# Editing a nanobody against a Synechococcus DUF2555 protein

The target was a DUF2555 domain-containing protein from unclassified Synechococcus.

Target sequence: MGPASITPEQLEAFDEVGIAELARRLEEDDYPTPFAGLGDWHLLRALAIHRPELVKPYVHLVDQEPFDEE

Starting nanobody, numbered sequentially along the chain: QVQLVESGGGLVQAGGSLRLACIASGRTSDLWGMAWFRQAPGKEREFVAAIKLRSGSTYYGESVKGRFTISRDNAKNTVYLQMNRLKPEDTAVYFCAAASRLLFYYDSLGAYDFWGQGTQVTVSS

Here is the predicted structure of the unmutated complex.
Amino acid sequence: MGPASITPEQLEAFDEVGIAELARRLEEDDYPTPFAGLGDWHLLRALAIHRPELVKPYVHLVDQEPFDEE
Amino acid sequence: QVQLVESGGGLVQAGGSLRLACIASGRTSDLWGMAWFRQAPGKEREFVAAIKLRSGSTYYGESVKGRFTISRDNAKNTVYLQMNRLKPEDTAVYFCAAASRLLFYYDSLGAYDFWGQGTQVTVSS
């Protein structure tokens, strides 16, 4: 899911548990397709911008942009 | 920076086996994945196998699936390629590659930030 599909309502819905699960999926590569992984990366990146206190423990996941063929 | 050194290449008869090793040194704690690619004379570099270093997930090119196994020894910062039932068409220079970014497109050259010098594998009939 790309940045254009991420809404303020989605970002506001996250709590510490939801962000921890998002980070876990990214850390463990828990994805059936590259597109799904990139979607979660963009979501965590958006969260880092809009809700930085919640993402602080996970900045290592979003400090470099992954290779994307698209 | 990360340096990659391949070893284990050589000459082997068709039907035989070889085990390649790729030792990573430098800032290896930042690595997300490692892979093997190969290049035969006059051909494009071809994906062989990849391993995601955090999850342990492995992926194989269609031409080697079932014959080759990628594995890792994190304590030694080493990735191996066990190549069984070798065919003359497996003759190539085999390159180790490493990604320091989250790795989603494991079979794409651009996903990898560091490359070894390659090791020659020659399979005679």
């Amino acid at each position: 899911m790309g940045p254009a599909s991420i809404t303020p309502e989605q970002l506001e819905a996250f709590d510490e548990v939801g962000i921890a699960e998002l980070a876990r999926r990214l850390e463990e590569d828990d994805y059936p397709t590259p597109f799904a992984g990139l979607g979660d990366w963009h979501l965590l990146r958006a969260l880092a911008i809009h809700r930085p206190e919640l993402v602080k423990p996970y900045v290592h996941l979003v400090d470099q942009e992954p290779f994307d063929e698209e | 920076q990360v340096q990659l050194v391949e070893s284990g290449g050589g000459l082997v008869q068709a039907g035989g086996s070889l085990r390649l090793a790729c030792i990573a040194s430098g800032r290896t704690s930042d690595l997300w994945g490692m892979a093997w690619f190969r290049q035969a004379p006059g051909k494009e570099r071809e994906f062989v196998a990849a391993i995601k270093l955090r999850s342990g997930s492995t992926y194989y090119g269609e031409s080697v699936k079932g014959r080759f196994t990628i594995s890792r020894d994190n304590a030694k910062n080493t990735v191996y390629l066990q190549m069984n039932r070798l065919k003359p068409e497996d003759t190539a220079v085999y390159f180790c590659a490493a990604a320091s970014r989250l790795l989603f497109y494991y079979d794409s050259l651009g996903a990898y930030d560091f490359w070894g010098q390659g090791t020659q594998v020659t399979v005679s009939s």

All structures and outcomes below are model predictions, and none has been checked by experiment.

## Round 1: Y59S + L103F + G110D

Y59S + L103F + G110D underperformed the starting design in silico by a wide margin. The binder's Y59, in CDR2, had hydrogen-bonded to target D29, which serine may be too short to reach. In CDR3, L103 and G110 had only grazed target D29 and F67, respectively. The variant could not be placed reliably on the target, so its own contacts were unknown.

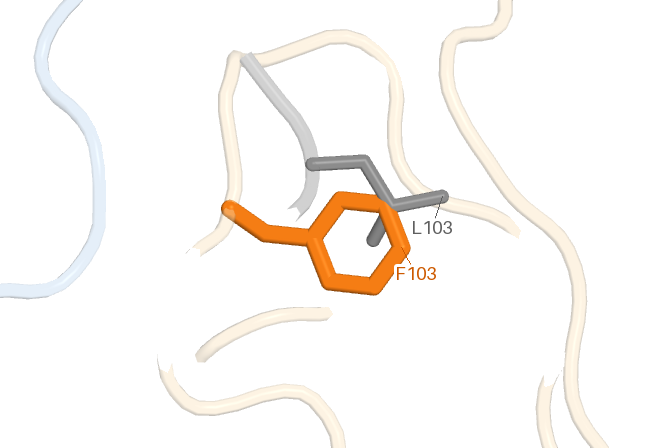
L103F, with no target residue near enough to draw; close-ups show old side chains in gray, new ones in orange and target residues in blue. Here and below, any dashes link polar atoms that lie close in one sampled model; the text counts only contacts that most of the models share.

## Round 2: Y59W + S100Y + F104V

Y59W + S100Y + F104V was computed to be highly unfavorable. The CDR3 residue F104 had nestled against target Y31, P34, G37, L38 and P66, a largely nonpolar patch that valine would probably underfill. The other edits removed the hydroxyl of Y59 and added bulk near target Q64. No dependable pose emerged.

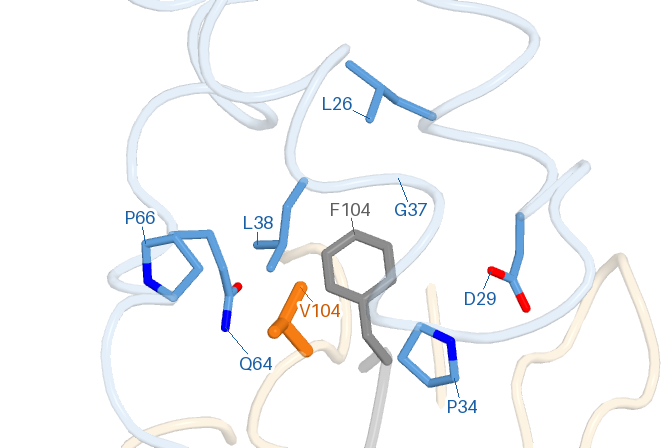
F104V with target L26, D29, P34, G37, L38, Q64 and P66.

## Round 3: L102I + F104Y + Y105M

L102I + F104Y + Y105M was expected to give a much weaker binder, and its placement was uncertain. Binder L102 and F104 had both touched target P66, while Y105 lay along P34, L38 and F67 to E69. Altered branching, an added hydroxyl and a lost ring may together have spoiled the fit of CDR3.

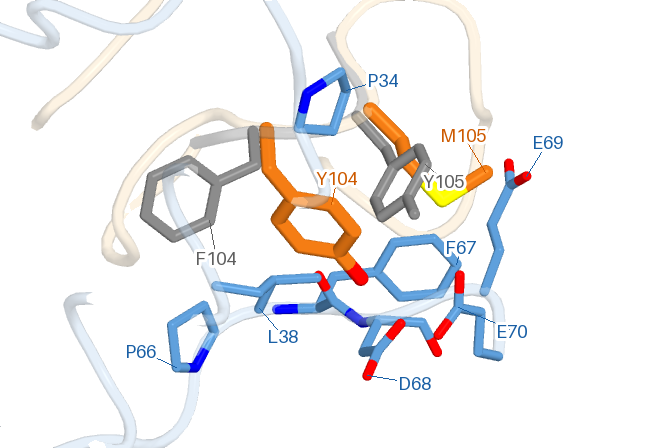
F104Y and Y105M, overlaid on the earlier design's pose, with target P34, L38 and P66 to E70.

## Round 4: W32R + S55N + L109E

W32R + S55N + L109E far outperformed the starting design in silico and became the current lead. In CDR1, W32 had rested against target E27 and L61. R32 gave up L61, kept E27, and hydrogen-bonded to Q64 and the backbone of L26 and E27. A long, positive hydrogen-bond donor plausibly suited this acidic surface.

In CDR2, S55 had touched target E28, whereas N55 lay against D29 and hydrogen-bonded to its backbone. Position 109 made no lasting contact before or after. Elsewhere, binder R54 gained contact with target E28, and L102 met target Q64, forming a backbone-to-backbone hydrogen bond. No edit could be credited alone.

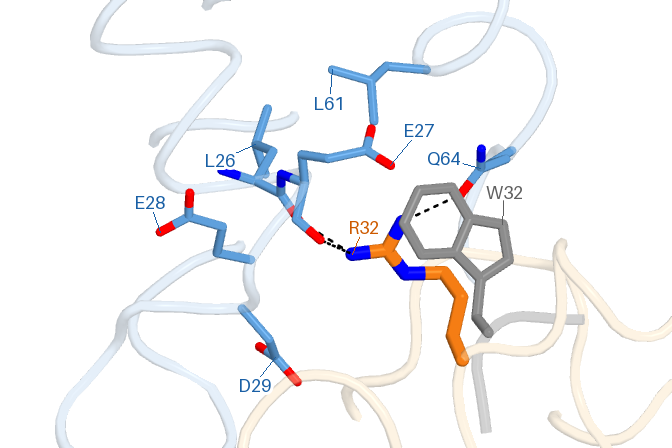
W32R with target L26 to D29, L61 and Q64.

## Round 5: N55R + Y105N + A111W

N55R + Y105N + A111W was predicted to be very harmful to the current lead, leaving no credible pose. It replaced the asparagine bonded to target D29 and removed the ring lying along target F35 and F67 to E69. Binder A111 already touched target F67, so tryptophan may have lacked room.

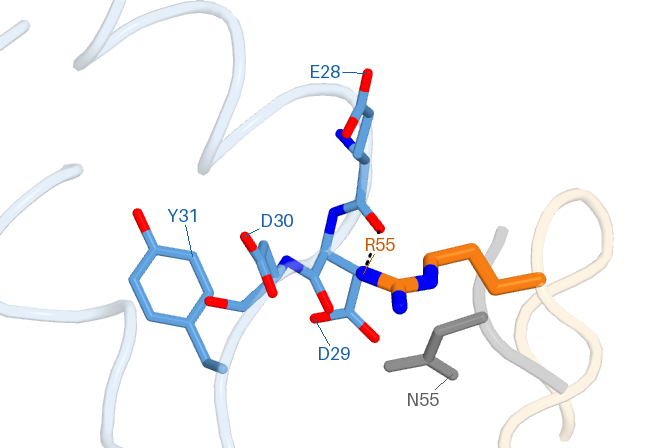
N55R with target E28, D29, D30 and Y31.

## Round 6: R32L + R54H + L102M

With R32L + R54H + L102M, the design was expected to be a far weaker binder. Leucine could not reproduce the side-chain hydrogen bonds of R32, and a mostly neutral histidine was unlikely to keep the salt bridge from R54 to target E27. Methionine changed the shape meeting target L26, W41, Q64 and P66. The pose was unresolved.

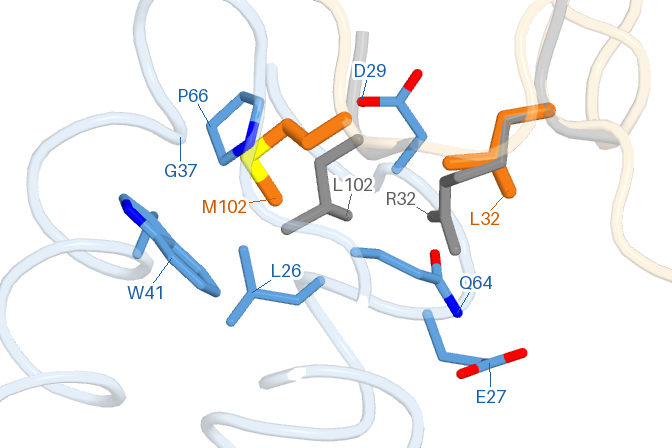
L102M and R32L, overlaid on the earlier design's pose, with target L26, E27, D29, G37, W41, Q64 and P66.

## Round 7: R32V + R101E + G110L

R32V + R101E + G110L badly underperformed the current lead in silico. Binder R101 had lain against target Q64 and E65, where glutamate might be repelled. Valine removed the hydrogen-bonding side chain at 32, and leucine added bulk near target F67. The variant had no trustworthy placement against which to check these ideas.

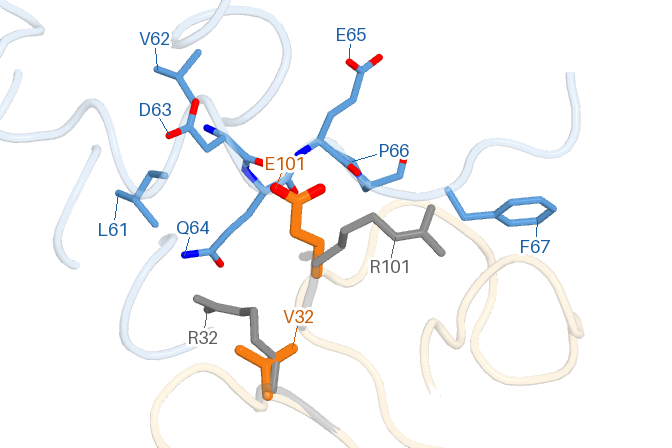
R32V and R101E, overlaid on the earlier design's pose, with target L61 to F67.

## Round 8: S100F + F104Y + S108T

The computed effect of S100F + F104Y + S108T was strongly unfavorable, with no settled pose. In the current lead, F104 touched target F35, G37, L38 and P66, where a hydroxyl might lack a partner. Binder S108 had touched target F67 and hydrogen-bonded to E69; threonine kept the hydroxyl but added a methyl. Phenylalanine greatly enlarged the peripheral position 100.

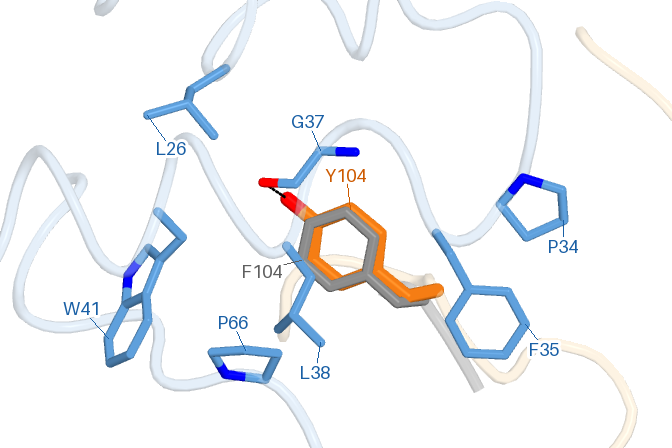
F104Y with target L26, P34, F35, G37, L38, W41 and P66.

## Round 9: N55K + L103R + G110T

A much weaker binder was expected from N55K + L103R + G110T, whose docking was unreliable. Lysine replaced the short amide bonded to the backbone of target D29, while L103 and G110 had only brushed target P34 and F67. Extra positive charge was apparently not enough, even against an acidic target.

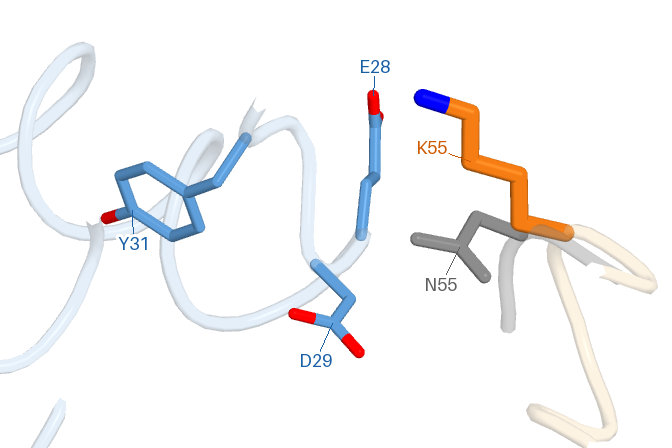
N55K, overlaid on the earlier design's pose, with target E28, D29 and Y31.

## Round 10: K52R + L102I + F104M

K52R + L102I + F104M was predicted to do considerable harm. K52, in CDR2, had formed a salt bridge with target D29 and a hydrogen bond to the backbone of P34. Arginine preserved the charge, and the CDR3 edits preserved hydrophobicity, yet no convincing pose remained. Side-chain shape probably mattered at one or more of these sites.

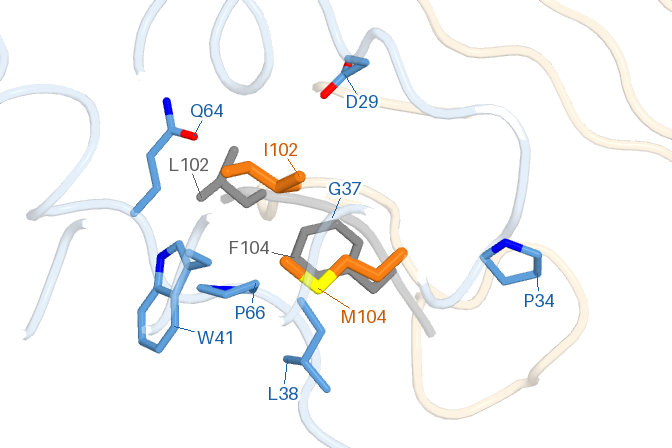
F104M and L102I with target D29, P34, G37, L38, W41, Q64 and P66.

## Round 11: R54K + R101V + A111L

In silico, R54K + R101V + A111L underperformed severely and could not be placed with confidence. Binder R54 had engaged both the charge and the backbone of target E27, which lysine may be less able to do at once. Valine shortened the side chain beside target Q64 and E65, and leucine may have crowded F67.

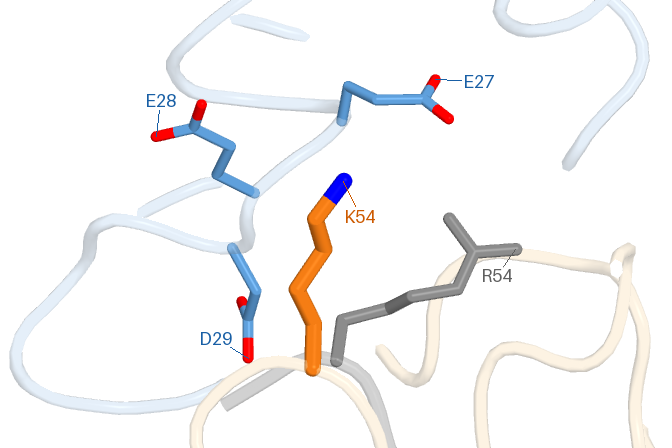
R54K with target E27, E28 and D29.

## Round 12: R32H + Y59Q + S108N

R32H + Y59Q + S108N was computed to be very unfavorable, and its pose was in doubt. Histidine probably lacked the reach to link target L26, E27 and Q64 as R32 had. Glutamine removed the Y59 ring, which by then rested on target P34, and asparagine altered the hydrogen-bond partner of target E69.

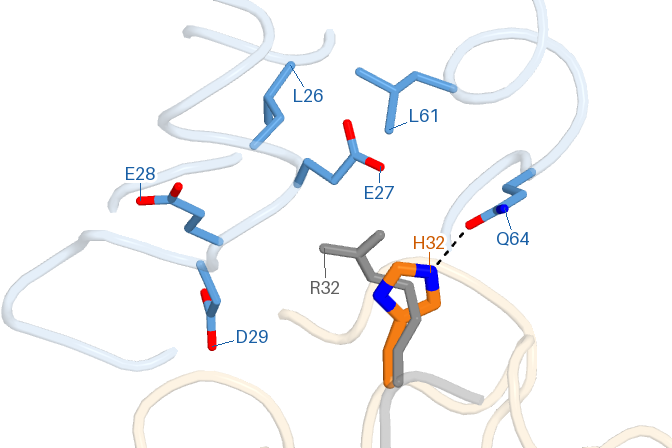
R32H with target L26 to D29, L61 and Q64.

## Round 13: Y59L + S100Q + G110T

Y59L + S100Q + G110T was predicted to be highly harmful. Leucine replaced the ring against target P34, while S100 and G110 had merely skimmed target Q64 and F67. These modest contacts did not readily explain why the pose became unreliable, although losing glycine may have strained CDR3.

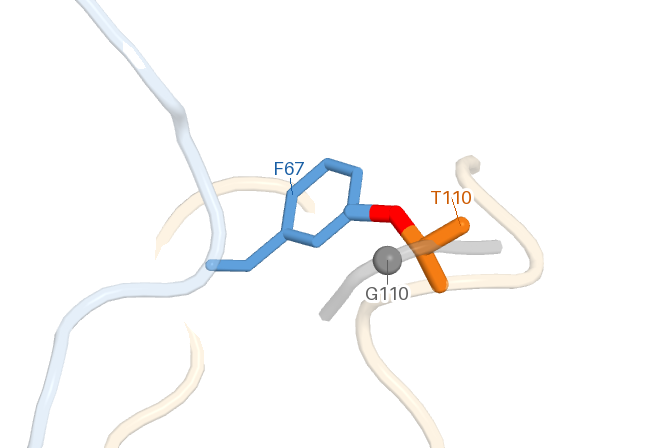
G110T with target F67.

## Round 14: R32W + A99D + S108N

R32W + A99D + S108N left the design expected to be a far weaker binder, without a clear pose. Restoring tryptophan gave up the arginine's hydrogen bonding, and S108N again changed the residue facing target E69. Binder A99 had no lasting target contact, but a charge at the base of CDR3 might have disturbed the loop.

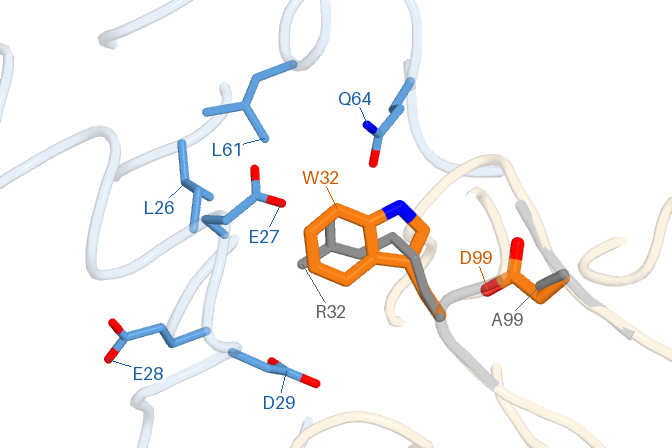
R32W and A99D, overlaid on the earlier design's pose, with target L26 to D29, L61 and Q64.

## Round 15: N55S + S100G + D113A

N55S + S100G + D113A underperformed the current lead heavily in silico. The original serine had not shown the bond that N55 made to the backbone of target D29. Binder S100 and D113 had little and no steady contact, respectively, so any effect there was presumably on loop shape. The variant's placement was undetermined.

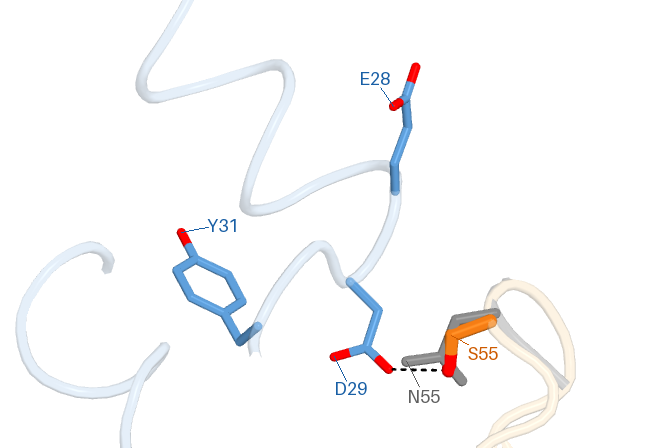
N55S with target E28, D29 and Y31.

## Round 16: L53W + S100V + D107E

L53W + S100V + D107E outperformed the current lead in silico and replaced it. Position 53 in CDR2 and position 107 in CDR3 made no persistent target contact before or after, and V100 grazed target Q64 just as serine had. Meanwhile, binder R32 exchanged its packing against target E27 for a salt bridge. The edits may have adjusted the loops, but their own contacts did not explain the gain.

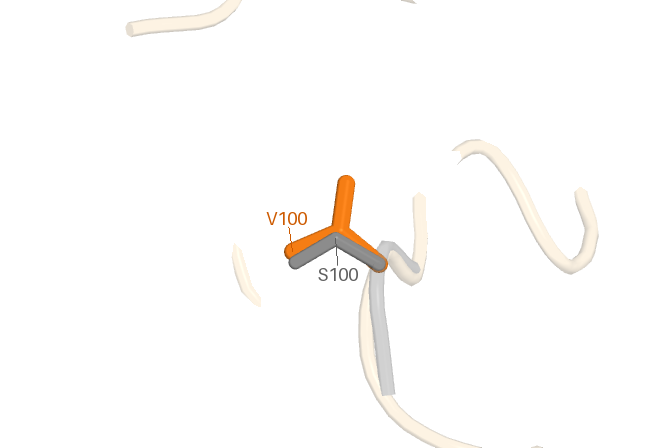
S100V, with no target residue near enough to draw.

## Round 17: D30S + R32W + Y105D

Against the current lead, D30S + R32W + Y105D was computed to be strongly unfavorable, with no reliable pose. Tryptophan could not keep the salt bridge to target E27. Aspartate replaced the ring touching target F35, L38 and F67, and risked repulsion from D68 and E69. Binder D30, in CDR1, had only brushed target Q64.

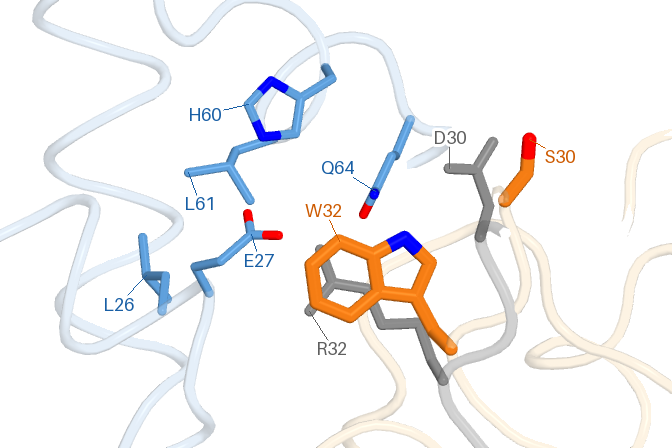
R32W and D30S with target L26, E27, H60, L61 and Q64.

## Round 18: L102N + Y105D + Y106N

L102N + Y105D + Y106N was expected to yield a much weaker binder, and it could not be docked convincingly. Binder L102 had lain against target W41, Q64 and P66, Y105 along F35, L38 and F67 to E69, and Y106 against P34. Smaller polar residues probably removed much of this nonpolar contact.

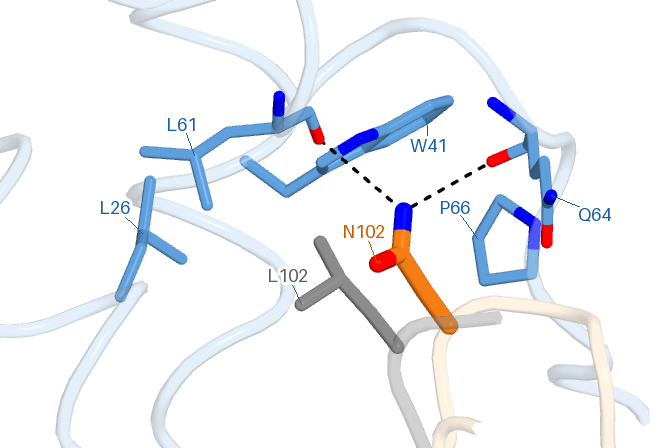
L102N with target L26, W41, L61, Q64 and P66.

## The final design

The best design came from round 16 and carried W32R + L53W + S55N + S100V + D107E + L109E. It far outperformed the starting nanobody in silico, and its interface was predicted with confidence.

Final sequence: QVQLVESGGGLVQAGGSLRLACIASGRTSDLRGMAWFRQAPGKEREFVAAIKWRNGSTYYGESVKGRFTISRDNAKNTVYLQMNRLKPEDTAVYFCAAAVRLLFYYESEGAYDFWGQGTQVTVSS

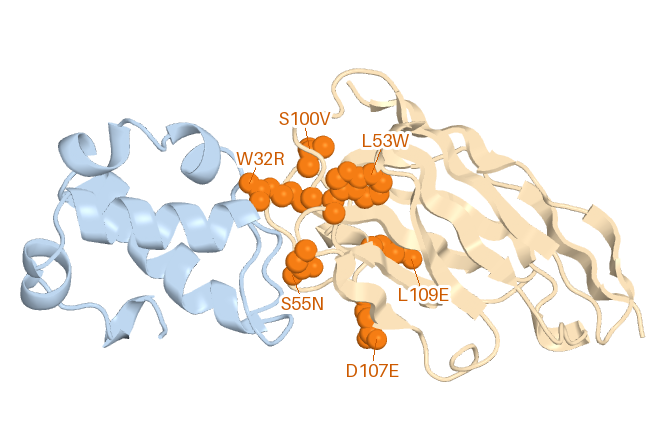
The final complex, with the target in pale blue, the binder in pale orange and side chains that differ from the start as orange spheres.

## What the predictions favor for this target

At the target's acidic E27 to D29 stretch, the predictions favored positive charges and hydrogen-bond donors: binder R32 and R54 for E27, and K52 and N55 for D29. Each also bonded to the target's backbone.

Across target P34, F35, L38, W41, P66 and F67, they favored leucine at binder position 102, phenylalanine at 104 and tyrosines at 59, 105 and 106. Small residues at 108 and 111 fitted against target F67, with S108 hydrogen-bonding to E69, and R101 lay along target Q64 and E65.

The predictions argued against removing those rings, adding acids at 101 or 105, enlarging 110 or 111, or assuming that conservative swaps at contact positions are safe. Every edit was tested alongside others, so these preferences remain inferences about individual positions.